Client: How does a nanobody grip a surface where greasy aromatic rings sit beside charged side chains and exposed backbone? My target is an SH3 domain-containing protein from Streptococcus.

Target sequence: MQNIPEQGSYTFNEVVEVKNEPKMSAPTEFTFEKGFKLGYYDKVLEADNYQWISYVSYGGLRRYVLIN

Starting nanobody: EVQLVESGGGLVQAGDSLRLSCTASGRSISTSMVAWFRQAPGKEREFVSVILVKSGSTDYADSVRGRFSISADSAKNTVYLQMNSLKPEDTAVYYCAVDSSGSGYSPNPEADFAHWGQGTQVTVSS

Predicted structure:
Amino acid sequence: MQNIPEQGSYTFNEVVEVKNEPKMSAPTEFTFEKGFKLGYYDKVLEADNYQWISYVSYGGLRRYVLIN
Amino acid sequence: EVQLVESGGGLVQAGDSLRLSCTASGRSISTSMVAWFRQAPGKEREFVSVILVKSGSTDYADSVRGRFSISADSAKNTVYLQMNSLKPEDTAVYYCAVDSSGSGYSPNPEADFAHWGQGTQVTVSS
Repeated sequence: MQNIPEQGSYTFNEVVEVKNEPKMSAPTEFTFEKGFKLGYYDKVLEADNYQWISYVSYGGLRRYVLIN
Repeated sequence: EVQLVESGGGLVQAGDSLRLSCTASGRSISTSMVAWFRQAPGKEREFVSVILVKSGSTDYADSVRGRFSISADSAKNTVYLQMNSLKPEDTAVYYCAVDSSGSGYSPNPEADFAHWGQGTQVTVSS
């Protein structure tokens, strides 16, 4: 588990998958490219044996990004 | 150097449809996040819709979900907003905007967009 702040910005060092649920089996909705800076995540959680960050899209959808 | 030009606005009646266009120059939008915002008289500018052009992923404000549809034509460097079942409360100046490259989803959506069009007026009469 990475030691990251409970909220803040996050710059991805690789292509990352974005999902609507914090589960490895959940469909990948889209990806962020290497170098993309997610301006604000407000949740960090452990789920499905991985670490995730989570943010709310402009339209109010809760999204999950696998980081570990 | 990046320029965005909106078109397609006008005066219509409630229930009508309109299609807005946003054509970019100076930069390809093929890997961009392109959004529509709107500002009604006396109100703050608000998010309407966004498309991540590469993936085709879309999202909408609750007030327009199910009525508006955003799409892109990367070959024409153009993004569209199809607005169906228009209501008087949709009356606003509509702006297209493209991301500041490499960043998004900050607490202030407007701050994530570096380049903005001049706006196109949509007026919906009852």

Consultant: It has to cover the rings while giving buried polar groups hydrogen-bond partners. All structures and effects on binding here are computed, not measured. Numbering runs sequentially along each chain, with no antibody scheme, and each round's swaps are made in the current lead, initially your starting nanobody.

Client: Can I order T31G+S106L without worrying about losing binding?

Consultant: No, predicted binding drops. Binder position 31, in CDR1, has no steady contact either way. In CDR3, Ser106 skims target Gly39 and Tyr40, while leucine rests against Gly39. These contacts don't explain the loss.

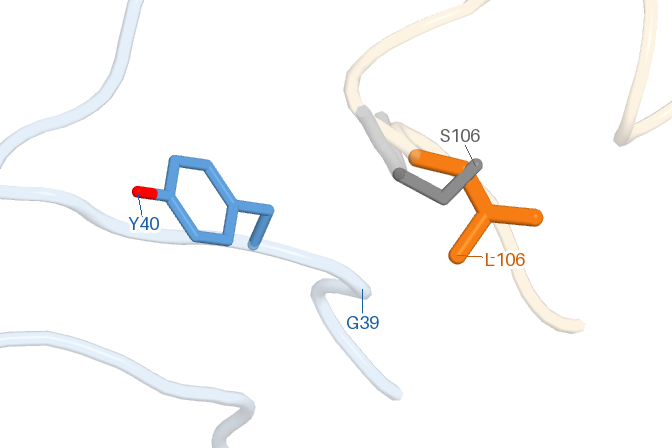
S106L beside target Gly39 and Tyr40, with the old side chain gray, the new one orange and target residues blue. Dashes in these pictures mark polar contacts in a single prediction; only those that persist from model to model count as bonds in the text.

Client: Suppose S106Y+D112Q were present. Would the nanobody become a poorer binder?

Consultant: Yes, a poorer one in the prediction. Binder Tyr106 reaches target Gly39 and Tyr58, but Gln112 in CDR3 gives up the aspartate's hydrogen bond to Tyr58. Binder Met33 and Val50 also leave that ring, and Leu52 leaves target Phe30. The additions probably can't repay those losses.

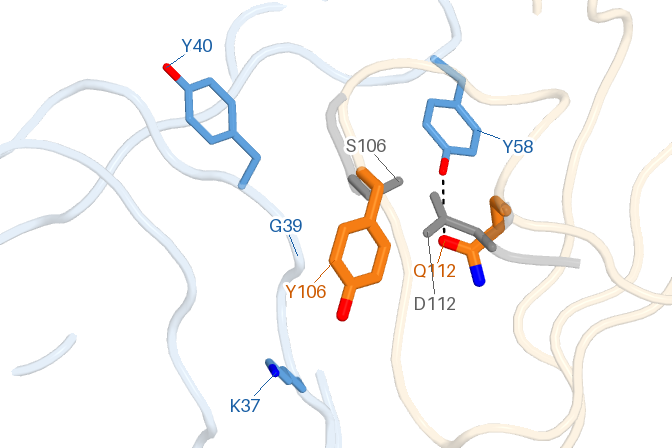
S106Y+D112Q with target Lys37, Gly39, Tyr40 and Tyr58.

Client: Does T31H+T58E compromise binding relative to the current lead?

Consultant: No, it's a predicted improvement, and becomes the current lead. Where binder Thr31 had no steady partner, histidine lies against target Glu33 and hydrogen-bonds to it, a natural pairing of donor and carboxylate. Binder position 58, in CDR2, only grazes target Arg63 before and after. Histidine is the likelier contributor, though neither swap appears alone.

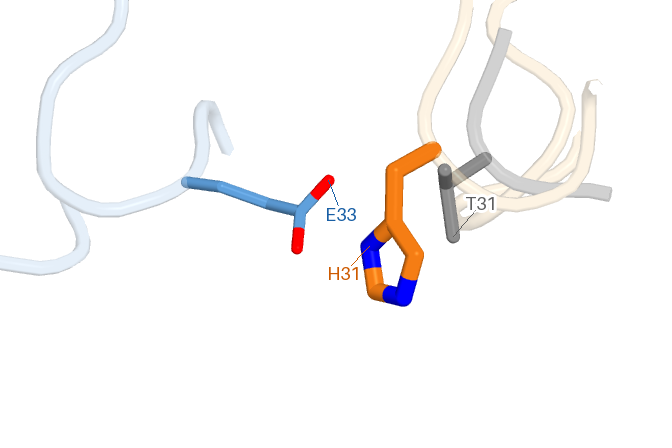
T31H beside target Glu33.

Client: How would you describe the impact of M33W+G102Y+G104V on binding?

Consultant: Strongly negative in the prediction, with no reliable docking. In the lead, binder Met33 touches target Tyr58, while CDR3's Gly102 and Gly104 bond backbone to backbone with target Lys37, and Gly104 also with Gly39. Such close pairing may leave little room for added bulk.

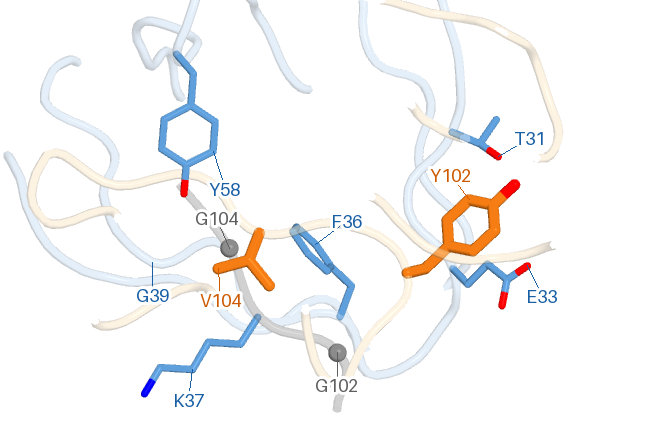
G104V+G102Y with target Phe36, Lys37, Gly39 and Tyr58 among the residues shown.

Client: Is binding impaired by L52F+S57R+G104E?

Consultant: Yes, severely, as predicted, and the placement becomes uncertain. In CDR2, Leu52 covers target Phe30 and Phe32, and the binder's Ser57 also meets Phe30. Larger replacements could crowd those rings, while glutamate puts a charge where binder Gly104 pairs with the target backbone.

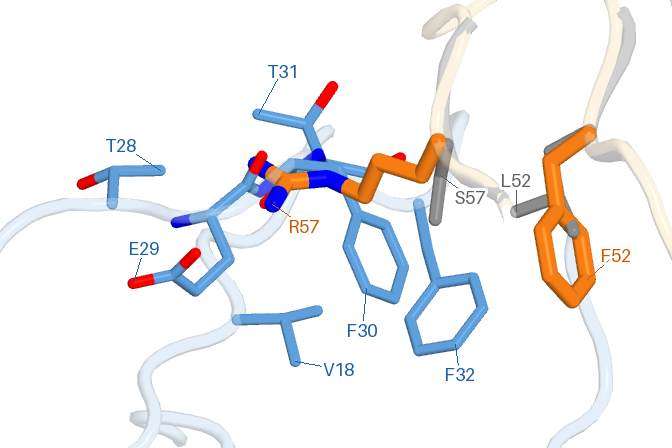
L52F+S57R, overlaid on the earlier design's pose, near target Phe30, Thr31 and Phe32.

Client: Can I order L52N+P107T+F113H and expect to keep binding?

Consultant: No, expect a steep drop, with no dependable bound structure. Binder Leu52 covers the target phenylalanines, while CDR3's Pro107 and Phe113 lie against target Tyr40 and Tyr58, respectively. Each replacement is more polar, which plausibly weakens the nonpolar cover over these rings.

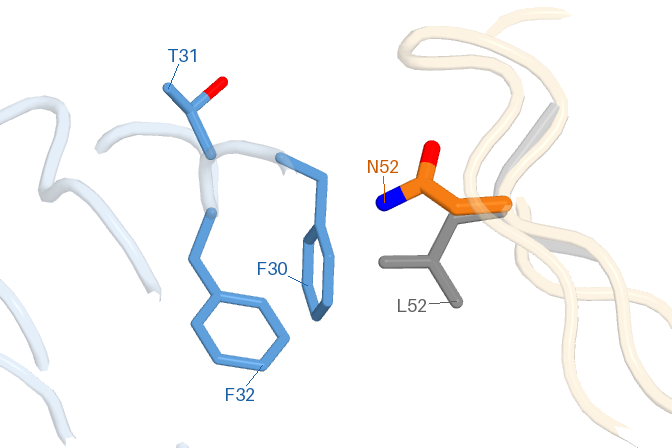
L52N, overlaid on the earlier design's pose, near target Phe30, Thr31 and Phe32.

Client: Suppose S55D+D59G were present. Would it be a poorer binder?

Consultant: Yes, a much poorer one by prediction, with no trustworthy placement. In CDR2, Ser55 only brushes target Phe30 and Thr31, but Asp59 hydrogen-bonds to target Ser57 and the backbone of target Gly59. Losing that carboxylate seems the likelier cause.

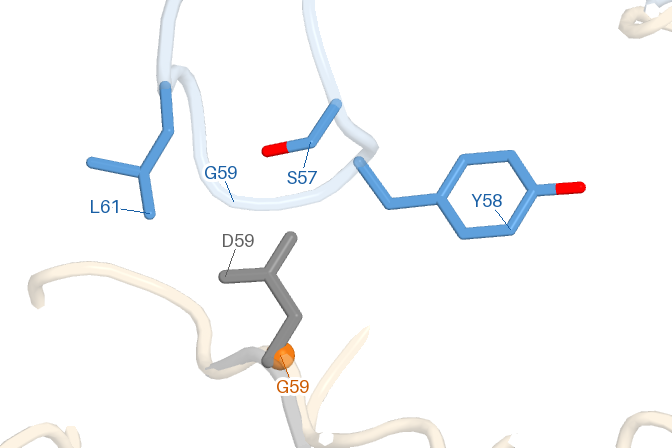
D59G, overlaid on the earlier design's pose, near target Ser57, Tyr58, Gly59 and Leu61.

Client: Does G102D+S106L+P107E compromise binding?

Consultant: Yes, predicted binding falls sharply and the docking is unresolved. The swaps bring acids to binder Gly102, which pairs with target Lys37's backbone, and Pro107, which leans on target Tyr40, while enlarging the lightly engaged Ser106. Partly burying those charges could be costly.

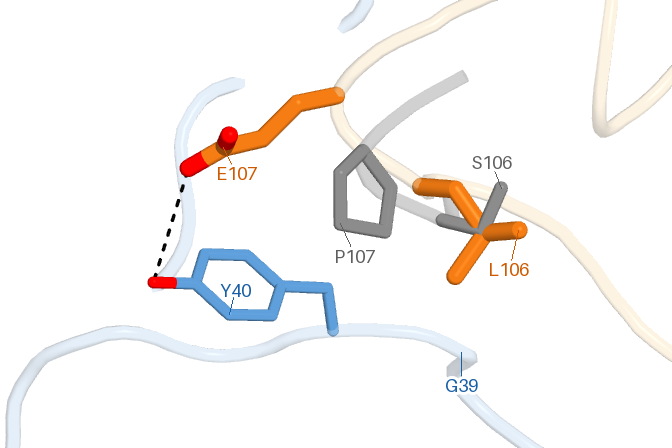
S106L+P107E beside target Gly39 and Tyr40.

Client: What impact would S57G+Y105L+P107N have?

Consultant: Positive, the prediction says, so this becomes the current lead. Like the tyrosine before it, CDR3's Leu105 nestles among target Phe32, Phe36, Leu38, Tyr55 and Tyr58, keeping backbone hydrogen bonds to Tyr40 and Tyr58, though it no longer reaches target Ser57. Binder Asn107 still lies against Tyr40, and Gly57 eases away from target Phe30.

Meanwhile, binder Met33 gains target Phe36, and binder Ser55 settles against target Thr31, hydrogen-bonding to its backbone. Smaller residues at 57 and 105 may let the loops seat better, but the credit belongs to the set.

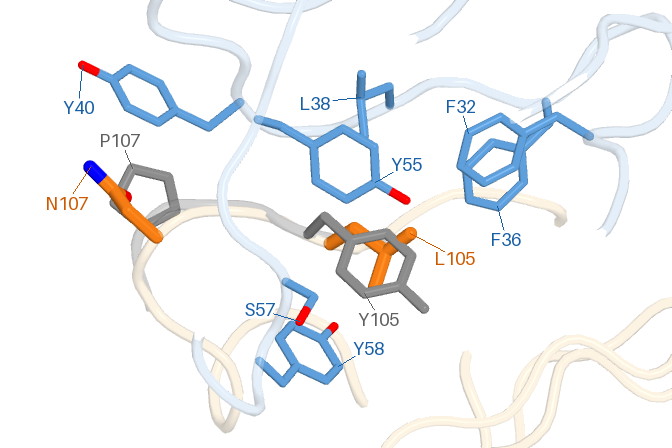
Y105L+P107N with target Phe32, Phe36, Leu38, Tyr40, Tyr55, Ser57 and Tyr58.

Client: Is binding impaired by L52S+L105Y?

Consultant: Yes, it's predicted to weaken. Binder Tyr105 regains target Ser57, but Ser52 loses target Phe32 and hardly reaches Phe30. Serine is probably too small and polar to replace leucine there, though the tyrosine may share the blame.

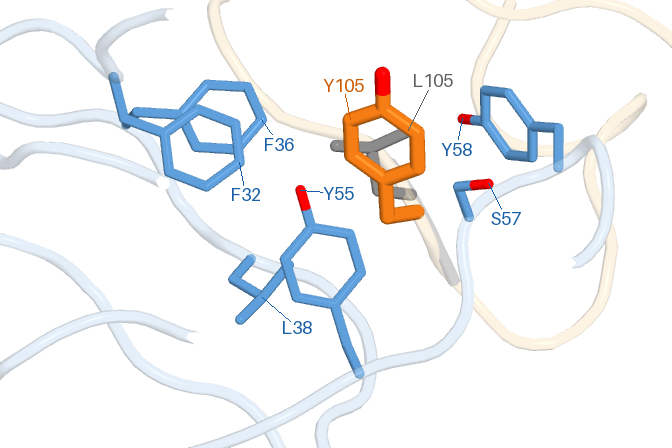
L105Y among target Phe32, Phe36, Leu38, Tyr55, Ser57 and Tyr58.

Client: Can I safely order D59I+G104Y+N107G?

Consultant: No, predicted binding plunges, leaving no credible arrangement. Isoleucine cannot replace binder Asp59's side-chain hydrogen bonds to target Ser57 and the Tyr58 and Gly59 backbone. The other swaps add bulk at binder Gly104 and remove the Asn107 side chain from beside target Tyr40, so several causes are plausible.

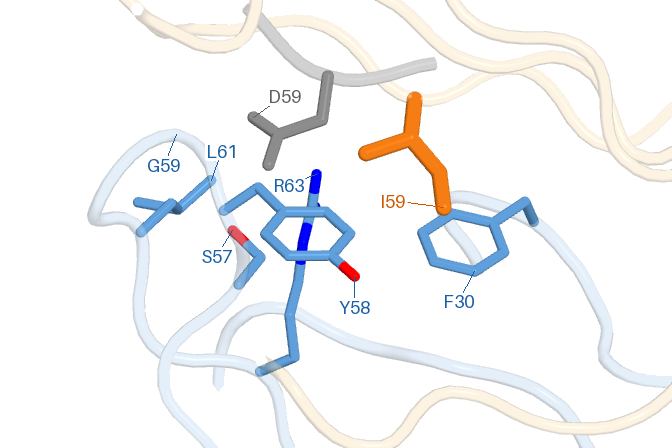
D59I with target Phe30, Ser57, Tyr58, Gly59, Leu61 and Arg63.

Client: Suppose S103Y+F113E were present. Would binding be poorer?

Consultant: Yes, far poorer in the model, and the orientation is uncertain. CDR3's Ser103 has only glancing contact with target Phe36 and Lys37, whereas binder Phe113 presses against target Tyr58. Trading that ring for a charge looks costly, although tyrosine at 103 could also interfere.

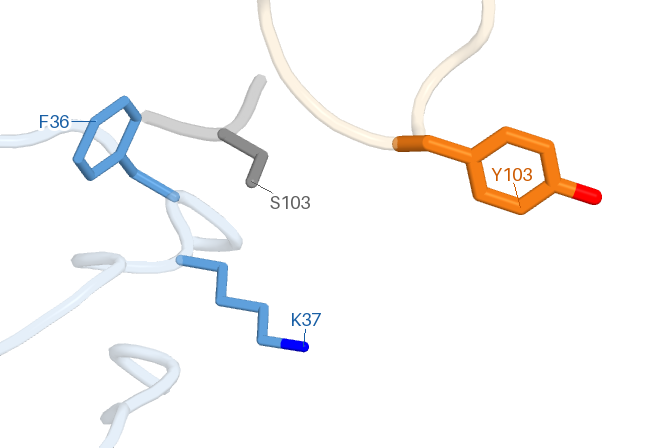
S103Y, overlaid on the earlier design's pose, beside target Phe36 and Lys37.

Client: Does M33L+E58Q+P109Y compromise binding relative to the current lead?

Consultant: Yes, heavily, by prediction, and no convincing complex emerges. In the lead, binder Met33 spans target Phe36 and Tyr58, Glu58 bonds through its backbone to target Arg63, and CDR3's Pro109 sits against Tyr58. Glutamine could keep a backbone bond, so I suspect the altered shapes around Tyr58.

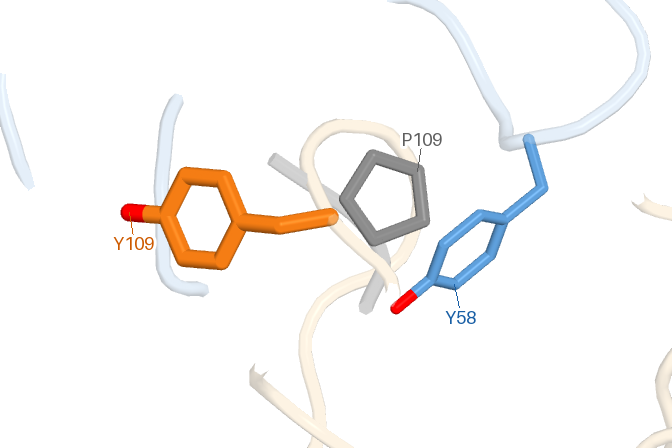
P109Y beside target Tyr58.

Client: How would you describe the impact of G104K+P109Y?

Consultant: Very negative, most likely, with no secure predicted placement. Lysine brings length and charge to binder Gly104's backbone pairing, near the positive target Lys37. Tyrosine again displaces binder Pro109's compact ring beside target Tyr58. Either could disturb CDR3.

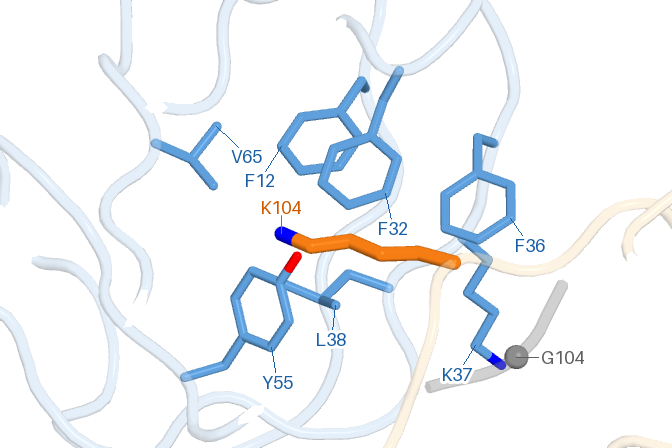
G104K, overlaid on the earlier design's pose, with nearby target residues including Phe36, Lys37 and Leu38.

Client: Is binding impaired by S103M+G104Y?

Consultant: Yes, the prediction is weaker, though the nanobody still docks. Binder Tyr104 lies against target Lys37 and Gly39 but loses glycine's backbone bonds to them. Binder Met103 now bonds to Lys37's backbone and touches target Gly35, while binder Met33 loses target Phe36. Bulk at 104 can evidently be accommodated, but seemingly at the expense of the original pairing.

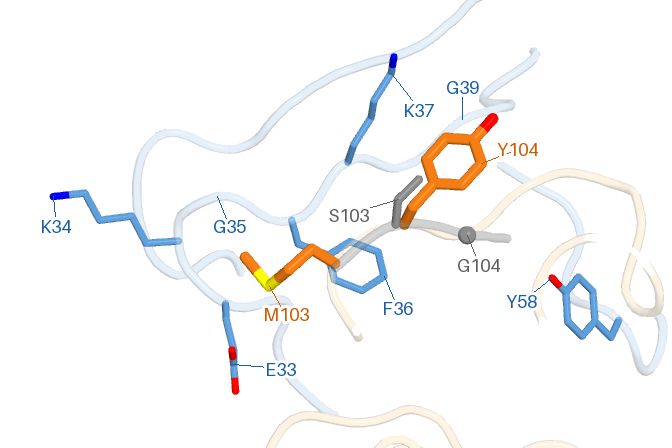
G104Y+S103M with target Gly35, Phe36, Lys37 and Gly39 among the residues shown.

Client: Can I order L52I+S55P+L105Y without losing binding?

Consultant: No, binding is expected to drop. Binder Ile52 keeps both of leucine's phenylalanine contacts, but Pro55 loses serine's hold on target Thr31, and proline has no hydrogen-bond donor. Binder Tyr105 gains target Ser57 but loses Phe36. Binder Lys54 and Glu58 also release target Glu33 and Arg63, respectively, suggesting a looser CDR2.

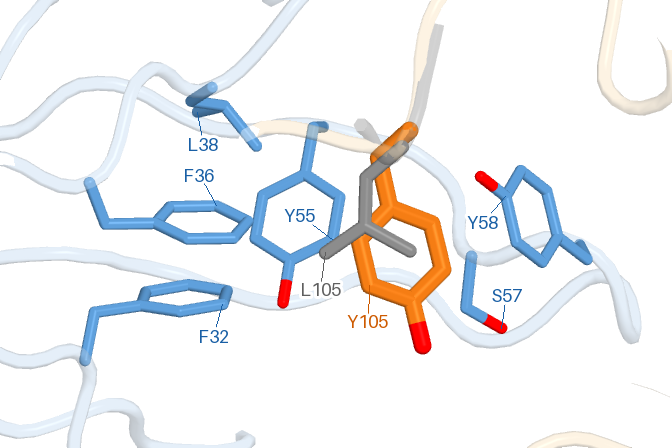
L105Y with target Phe32, Phe36, Leu38, Tyr55, Ser57 and Tyr58.

Client: Suppose S55G+S106R+P109L were present. Would it be a poorer binder?

Consultant: Yes, a far poorer one as modelled. Yet binder Gly55 still bonds to target Thr31's backbone, Arg106 still meets target Gly39, and Leu109 still meets target Tyr58. The contacts don't explain so large a fall. Losing proline's rigidity might matter, which would also fit the tyrosine variants at 109.

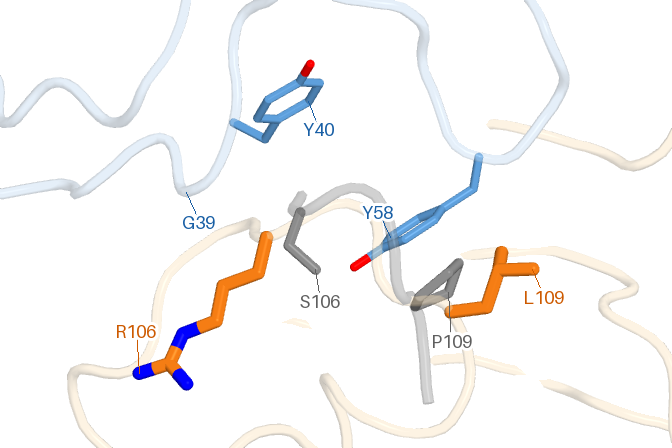
S106R+P109L with target Gly39, Tyr40 and Tyr58.

Client: Does V50L+K54G compromise binding?

Consultant: Yes, it's predicted to. In CDR2, Leu50 touches target Tyr58 as valine did, but Gly54 abandons target Glu33, removing a positive charge beside that acid. Binder Met33 also loses target Phe36, and binder Leu105 loses target Tyr55. Either the extra bulk or the missing lysine could shift the fit.

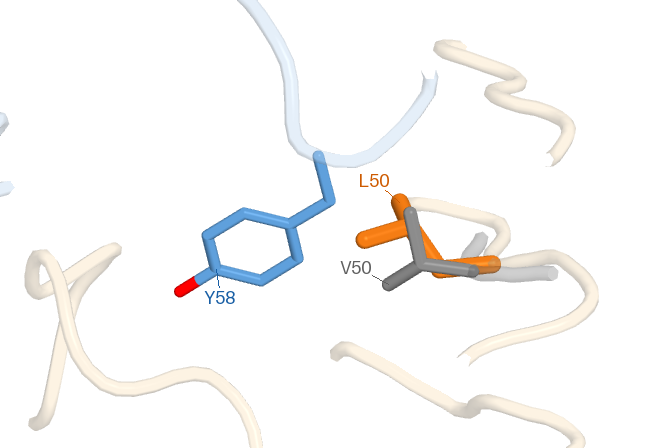
V50L beside target Tyr58.

Client: How would you describe the impact of H31D+D59Y?

Consultant: Severely negative in the prediction, with the binding arrangement left unclear. Aspartate replaces binder His31's hydrogen bond with a charge likely to repel target Glu33. Tyrosine puts a large ring where binder Asp59 bonds to the target's Ser57 to Gly59 stretch.

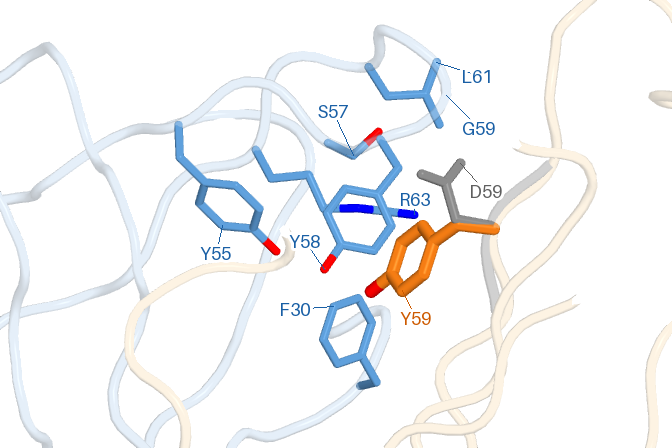
D59Y, overlaid on the earlier design's pose, with nearby target residues including Ser57, Tyr58 and Gly59.

Client: Which design comes out best overall?

Consultant: The one carrying T31H+T58E and S57G+Y105L+P107N. Its predicted binding is far better than the start's, and its interface is modelled with confidence.

Final sequence: EVQLVESGGGLVQAGDSLRLSCTASGRSISHSMVAWFRQAPGKEREFVSVILVKSGGEDYADSVRGRFSISADSAKNTVYLQMNSLKPEDTAVYYCAVDSSGSGLSNNPEADFAHWGQGTQVTVSS

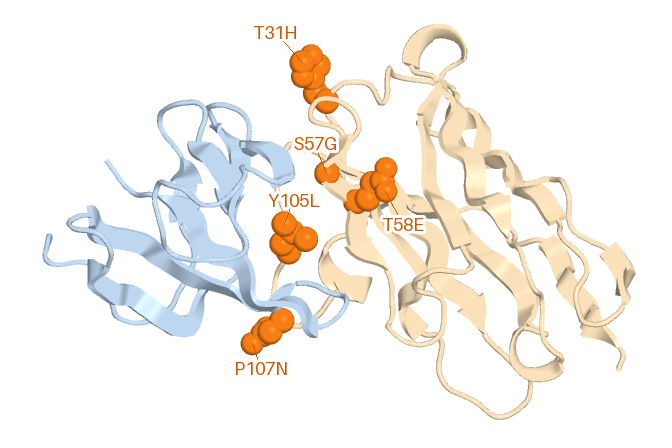
The whole final complex, with the target pale blue, the binder pale orange and side chains that differ from the start as orange spheres.

Client: So what does this target want from a binder?

Consultant: The predictions favor close-fitting nonpolar cover for its rings. Binder Leu105 occupies the patch formed by target Phe32, Phe36, Leu38, Tyr55 and Tyr58, and binder Leu52 covers target Phe30 and Phe32. Binder Met33, Phe47, Val50, Pro109 and Phe113 surround target Tyr58, with Asp112 supplying a hydrogen bond.

Around that core, they favor matched polar partners: binder His31 and Lys54 beside target Glu33, binder Ser55 at target Thr31, and binder Asp59 at the target's Ser57 to Gly59 stretch. Glycines at binder 102 and 104 suit backbone pairing with target Lys37 and Gly39, while binder Asn107 serves against target Tyr40.

They argue against enlarging those glycines or binder Ser106, replacing binder Leu52, Asp59 or Pro109, making binder Phe113 polar, or facing target Glu33 with an acid. Every round combines swaps, so each preference at a single position remains an inference.